Reshaping a minibinder against an archaeal UPF0248 protein

Our target is the UPF0248 protein ENT70_01280 from a Candidatus Bathyarchaeota archaeon, or possibly one domain of it. The site is a patch of strands and loops with a helix at its edge, mixing greasy and charged side chains. The binder has 94 residues. Every structure and binding outcome here comes from computation, and none has been measured.

Target sequence: MVSIRELLNKLRWDPSSSLSDYMIVITHRGSVNGFKSIPGSLIKELGKHFFTYEEDGKLVVIPYHRVKEVKNLRLGVTVFKRG

Starting binder: NEEEEKERLARELLRILDDLLDVLVKNFPEFAPGSEKYDAFLEEFSRFKVNPENLLEFLNIAAKFIEEIYAENPNEELKKFLEKLKEIYEEFLQ

Predicted starting complex, target first:
Amino acid sequence: MVSIRELLNKLRWDPSSSLSDYMIVITHRGSVNGFKSIPGSLIKELGKHFFTYEEDGKLVVIPYHRVKEVKNLRLGVTVFKRG
Amino acid sequence: NEEEEKERLARELLRILDDLLDVLVKNFPEFAPGSEKYDAFLEEFSRFKVNPENLLEFLNIAAKFIEEIYAENPNEELKKFLEKLKEIYEEFLQ
Repeated sequence: MVSIRELLNKLRWDPSSSLSDYMIVITHRGSVNGFKSIPGSLIKELGKHFFTYEEDGKLVVIPYHRVKEVKNLRLGVTVFKRG
Repeated sequence: NEEEEKERLARELLRILDDLLDVLVKNFPEFAPGSEKYDAFLEEFSRFKVNPENLLEFLNIAAKFIEEIYAENPNEELKKFLEKLKEIYEEFLQ
């Protein structure tokens, strides 16, 4: 089974894909529904334990275990989903 | 260019924190992935949105965290991380 870190790196480096085609859904306690969607184009670095994305000129840390779903926006399909 | 350098330092700091967590996981059983301390580490640093304006505050938080671990578990690798944070601080002051 491919980890979320491996999946995101594949989407970033595969010549046929781009992170900008994807939406990353994470758990987020500050949201009304408990989830937040991050456009893949905003991801900056994919680390060992977390990735970072840019929001309003700031870098935000997201641990990989907070990722609930990864969606391909162009094809309308989900490529990763937890429980 | 000063904004670009401070943004680079913020990225480097976040990379150092990722490396630090990896060292903690490998050397201290209480930091095993999914443990309370592992999750607390990630929670602490995921609360902050880092930019050039608050980089110094974030550096101080990171240094204090490492010093507290070092006090209970002296380890040469932790000392090296404190040196890396000092280097970022010195570059920030330029």

In the starting model, the binder's first helix lays Arg11 and Leu14 against target Leu59, while its Asp18, Asp19 and Asp22 gather around target Lys48 and His49. The second helix reaches target Val61 and Pro63, and the loop after it runs alongside target Lys58 to Val60. We compare each trial with the best design so far, which we call the reference. Mutations are always in the binder.

We begin with Leu14Phe and Leu21Ile, which together are predicted to bind more weakly. In the reference, Leu14 rests on target Leu59 and Val61, and Leu21 on target His49. The variant has no reliable docked position. A bulkier ring or a differently branched side chain may fit poorly, but we cannot separate the two.

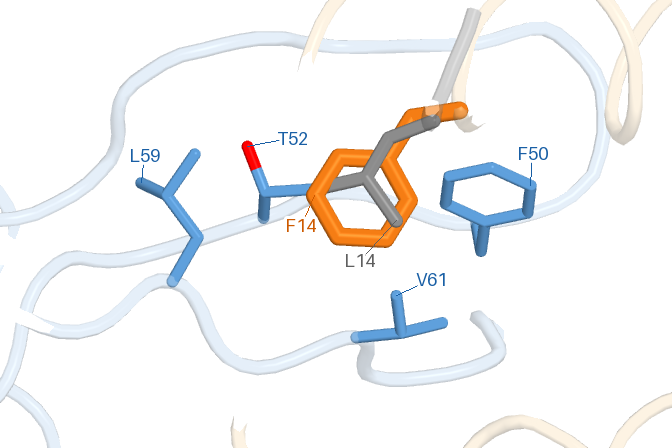
Leu14Phe is shown near target Phe50, Thr52, Leu59 and Val61, with the old side chain gray, the new one orange and target residues blue. Only one of the repeated predictions is pictured each time, with dashes for its possible hydrogen bonds; some don't hold up in repeat predictions, and the text doesn't count them.

The next trial, Arg15Leu with Lys49Glu, is inferior by the score. Leucine gives up Arg15's salt bridge to target Glu45 and finds no lasting partner. Glu49 trades a salt bridge with target Glu55 for one with Lys58 and lets go of Val60. Binder Tyr38 gains packing on target His49, but the new contacts apparently do not repay the losses.

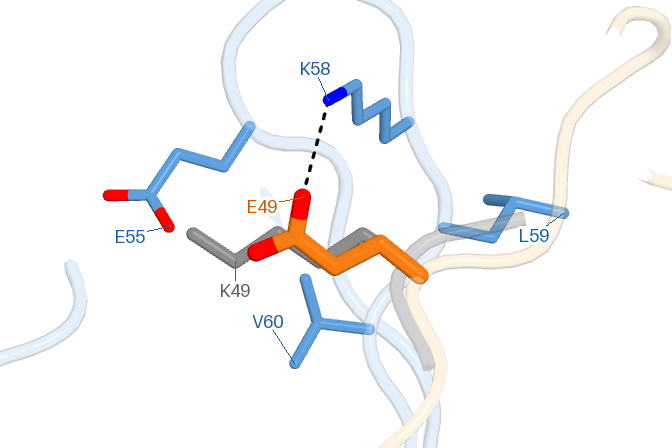
Lys49Glu is shown with target Glu55, Lys58, Leu59 and Val60.

Phe45Leu, on its own, is predicted to be advantageous. The phenylalanine only grazes target Val61, whereas the smaller leucine settles against both Phe50 and Val61. Binder Leu42 now reaches Phe50 too, Tyr38 leans on target His49, and Ser46 exchanges its packing on Val61 for a hydrogen bond to that residue's backbone. Leucine probably lets the helix seat better on this greasy patch. This variant becomes the reference.

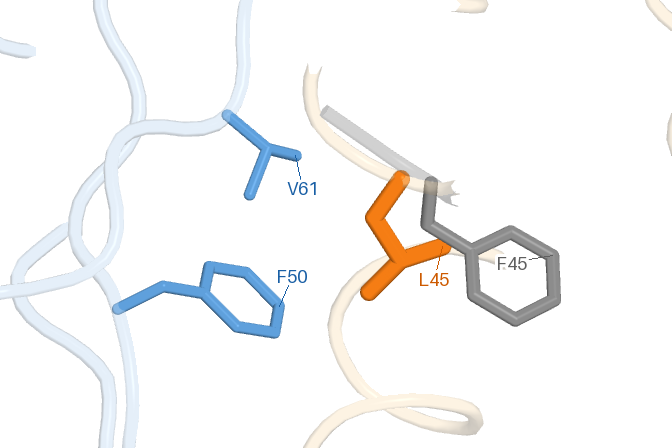
Phe45Leu is shown with target Phe50 and Val61.

One helical turn away, Leu42Tyr is predicted to be severely damaging. Leucine lies against target Phe50 and Pro63, and with tyrosine the model no longer places the binder with confidence. The likely reason is that a long, rigid ring with a polar tip does not fit that space.

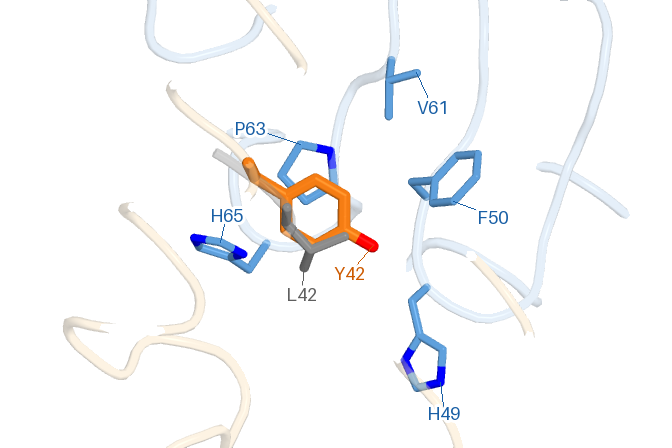
Leu42Tyr is shown with target His49, Phe50, Val61, Pro63 and His65.

Glu43Ser with Leu45Lys is predicted to bind far more weakly. Serine removes the acid that pairs with target Arg29, and lysine brings a charge to where leucine covers Phe50 and Val61. No dependable complex emerges. Burying a charge is usually costly, though either mutation could contribute.

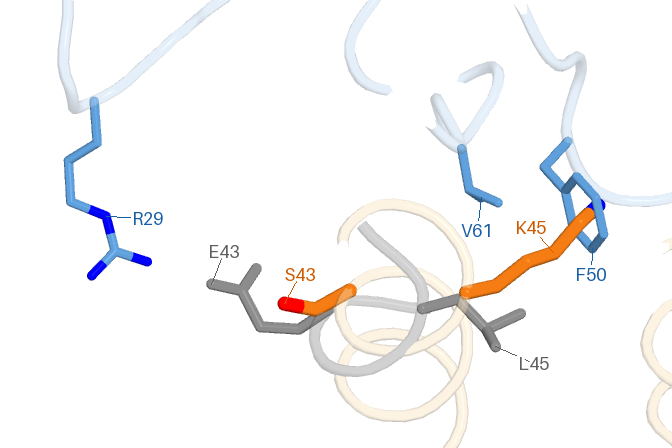
Leu45Lys and Glu43Ser are overlaid on the earlier design's pose, with target Arg29, Phe50 and Val61.

Glu43Asp is predicted to be tolerated, with essentially no change. The shorter acid forms a salt bridge with target Arg66 in place of Arg29, which looks like an even exchange. The reference keeps its glutamate.

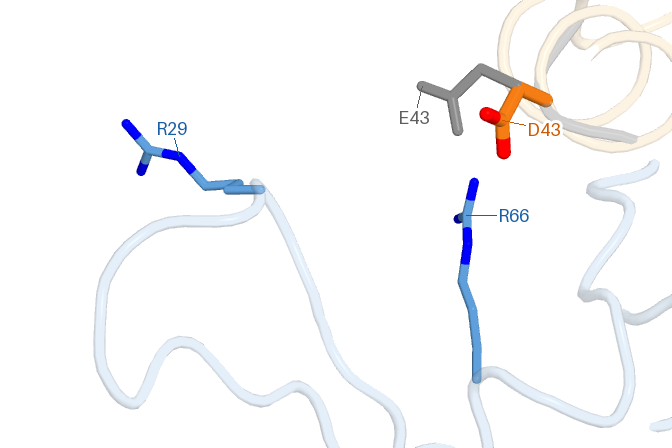
Glu43Asp is shown with target Arg29 and Arg66.

Now Glu7Gly with Asp22Arg, a pair that is inferior by the score. Glycine removes a like charge near target Glu54, but it also tends to loosen helices. Asp22 has a salt bridge to target Lys48 and a hydrogen bond to His49, and arginine loses both while setting positive charge beside that lysine. Binder Asp18 adds hydrogen bonds to His49, but Arg15, Tyr38 and Leu42 each lose some contact. Repulsion is a plausible cause, although we do not see it in isolation.

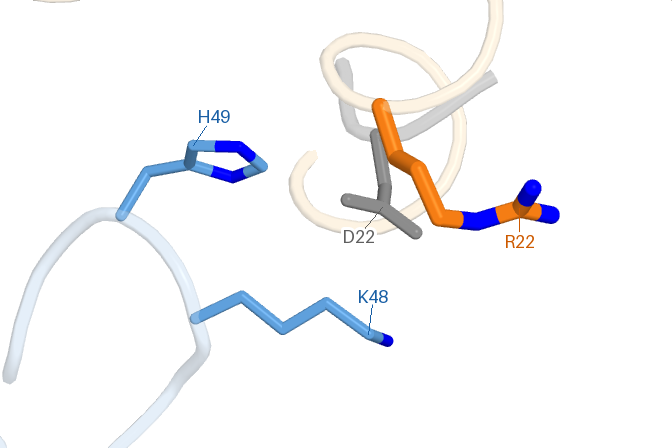
Asp22Arg is shown with target Lys48 and His49.

Asp22Leu with Ser46Val is predicted to be very damaging. Neither new side chain can replace the polar bonds of the old one, from Asp22 to target Lys48 and His49, or from Ser46 to target Arg66 and the Val61 backbone. The docking becomes uncertain, perhaps because these spots need polar partners.

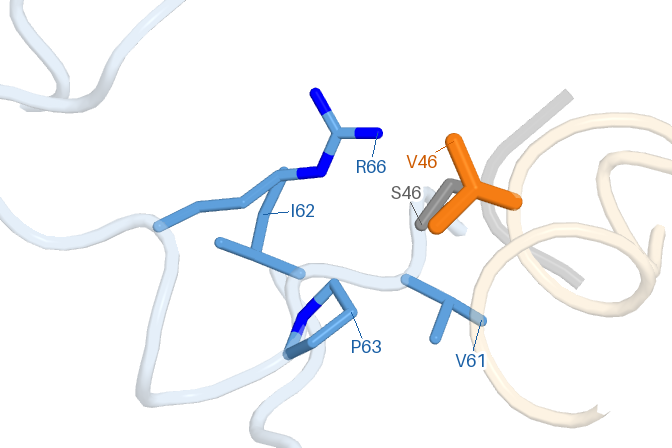
Ser46Val is shown with target Val61, Ile62, Pro63 and Arg66.

Lys49Arg with Asn51Ser is predicted to bind more tightly. Arginine keeps the packing on target Lys58 and Val60, yet loses the salt bridge to Glu55 and comes near the like-charged Lys36. Where Asn51 presses on target Lys58, serine only brushes Gly57 and Lys58. These contacts do not explain the gain. Both mutations go into the reference.

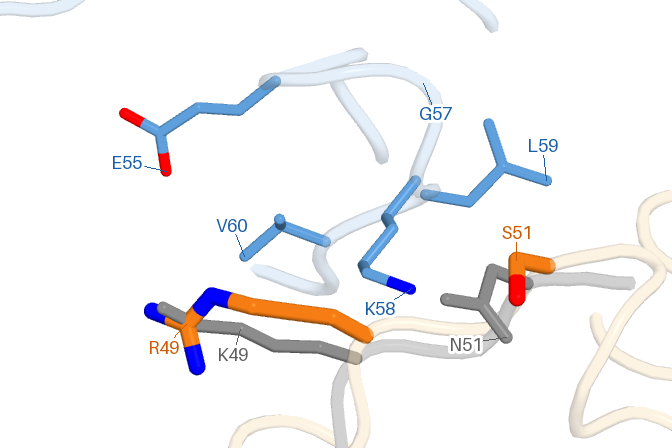
Lys49Arg and Asn51Ser are shown with target Glu55, Gly57, Lys58, Leu59 and Val60.

Arg47Glu is predicted to be neutral. Neither side chain holds a contact with the target, which is probably why the charge can be reversed. Binder Ser46 loses its hydrogen bond to the target's Val61 backbone at no evident cost. We stay with arginine.

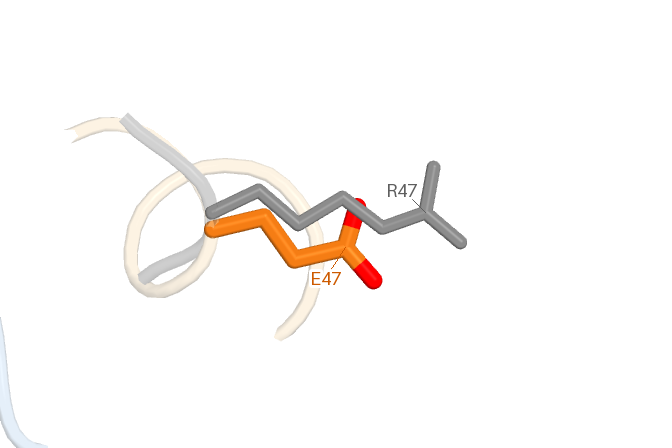
Arg47Glu is shown, with no target residue near enough to draw.

Phe48Tyr with Asn60Asp is superior by the score. Either ring only skims target Leu59, and position 60, in the third helix, has no stable contact before or after. The Ser46 bond to target Val61 disappears here as well. Nothing at the interface accounts for the improvement, but both mutations are carried forward.

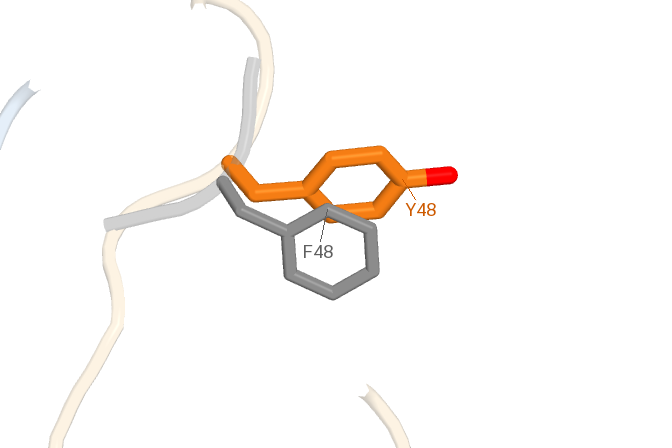
Phe48Tyr is shown, with no target residue near enough to draw.

Asp18Ser with Asp19Glu is predicted to bind much more weakly. Asp18 nestles against target Gly47, Lys48 and Phe50 and hydrogen-bonds to the backbone of Lys48 and His49, while serine keeps only the Phe50 contact. Glu19, despite its unchanged charge, loses the salt bridge to Lys48. Binder Ser46 picks up target Pro63 and Arg66, but that seems small compensation. The grip on this loop appears to depend on side-chain length as well as charge.

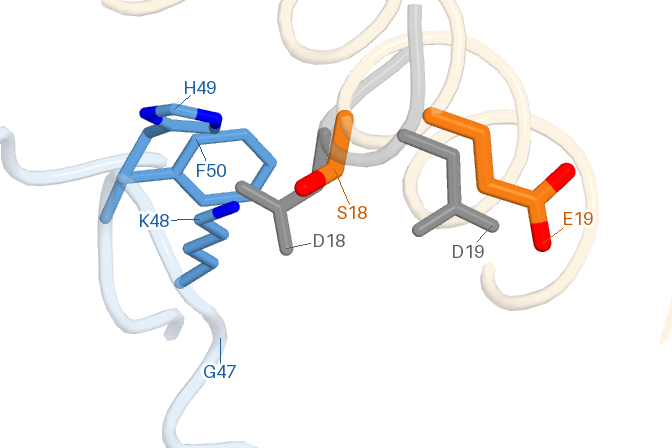
Asp18Ser and Asp19Glu are shown with target Gly47, Lys48, His49 and Phe50.

Leu14Asp is predicted to be highly damaging. It puts a short acid where leucine covers target Leu59 and Val61, and the binder finds no convincing placement. A carboxylate there would presumably have to shed water with no polar partner in return.

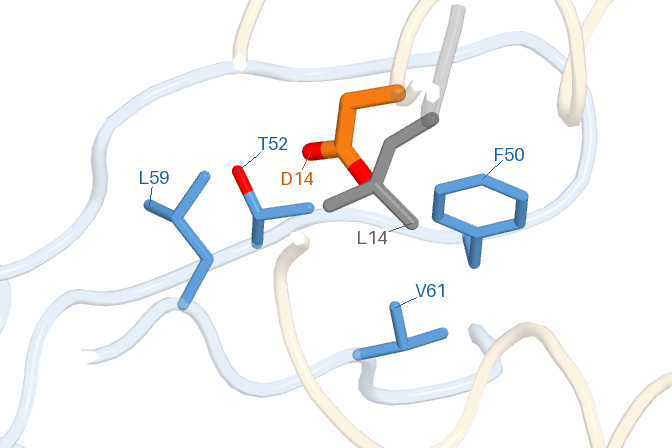
Leu14Asp is overlaid on the earlier design's pose, with target Phe50, Thr52, Leu59 and Val61.

Asp39Phe is predicted to be tolerated, leaving binding about level. Aspartate hardly reaches target His65, whereas the ring packs against it, as binder Leu42 now does too. Added contact at this edge seems to buy little, and the reference is unchanged.

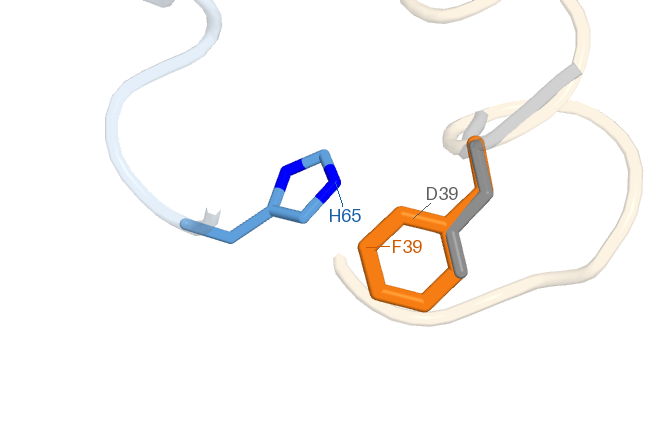
Asp39Phe is shown with target His65.

Arg49Met is far inferior by the score. Methionine still lies on target Lys58 and Val60 and adds Glu55, while binder Leu14 gains target Phe50, so lost packing is no explanation. The positive charge may be what matters, perhaps through the nearby Glu55. That would fit lysine and arginine both serving here, and the earlier decline with the pair containing glutamate.

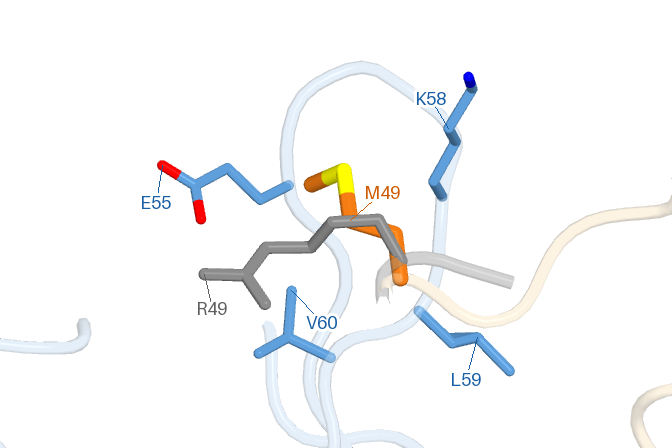
Arg49Met is shown with target Glu55, Lys58, Leu59 and Val60.

Leu42Met with Leu45Glu is predicted to bind far more weakly. Together the two leucines cover target Phe50, Val61 and Pro63, and without them the model cannot settle on a complex. A charge at position 45 is again the natural suspect, but methionine is never tested alone.

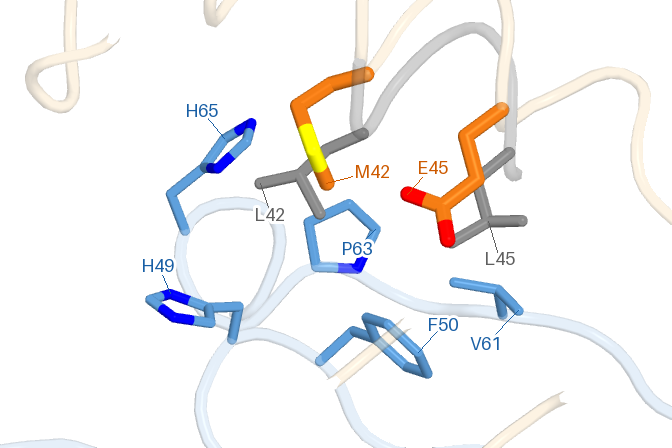
Leu42Met and Leu45Glu are overlaid on the earlier design's pose, with target His49, Phe50, Val61, Pro63 and His65.

Glu5Lys with Val50Ile is predicted to make no real difference. Position 5 stays clear of the target, and position 50 keeps its backbone-to-backbone hydrogen bond with target Leu59, a bond that either side chain evidently permits. Neither mutation is kept.

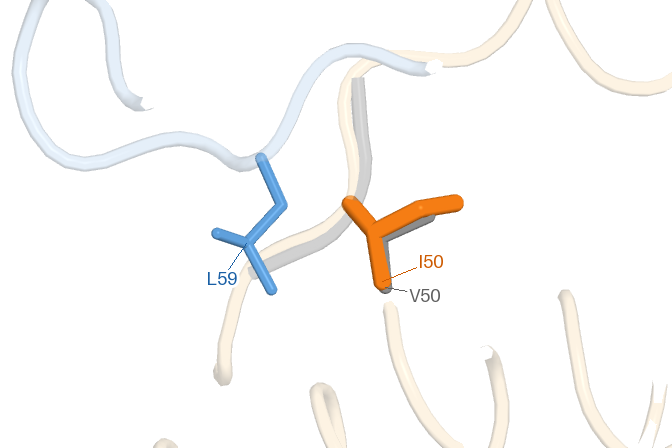
Val50Ile is shown with target Leu59.

The best design overall therefore carries Phe45Leu, Phe48Tyr, Lys49Arg, Asn51Ser and Asn60Asp. It is far superior to the start by the score, and its interface is modelled with confidence.

Final binder: NEEEEKERLARELLRILDDLLDVLVKNFPEFAPGSEKYDAFLEELSRYRVSPENLLEFLDIAAKFIEEIYAENPNEELKKFLEKLKEIYEEFLQ

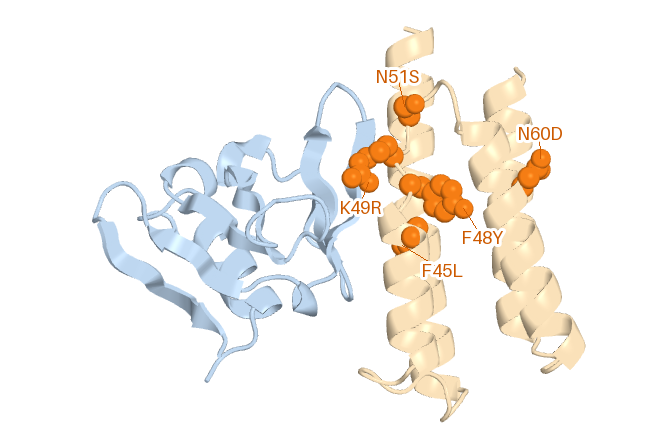
The final complex is shown with the target pale blue, the binder pale orange and the side chains that differ from the start as orange spheres.

So what does this target want from a binder? The predictions favor leucines at binder positions 14, 42 and 45, covering target Phe50, Leu59, Val61 and Pro63. They favor aspartates at 18, 19 and 22 around the target's Lys48 and His49, and Arg15 opposite target Glu45, although that evidence comes from paired mutations. Binder Arg11, Leu21 and Tyr38 round out the contacts. In the binder's loop, they favor a long, positive side chain at 49 and a backbone at 50 that pairs with target Leu59. Positions 39 and 47 look permissive, and 43 accepts either acid. The predictions argue against charges on the greasy patch, aromatic rings at 42 or 45, and giving up the acids that hold the target's loop or the positive charge at 49.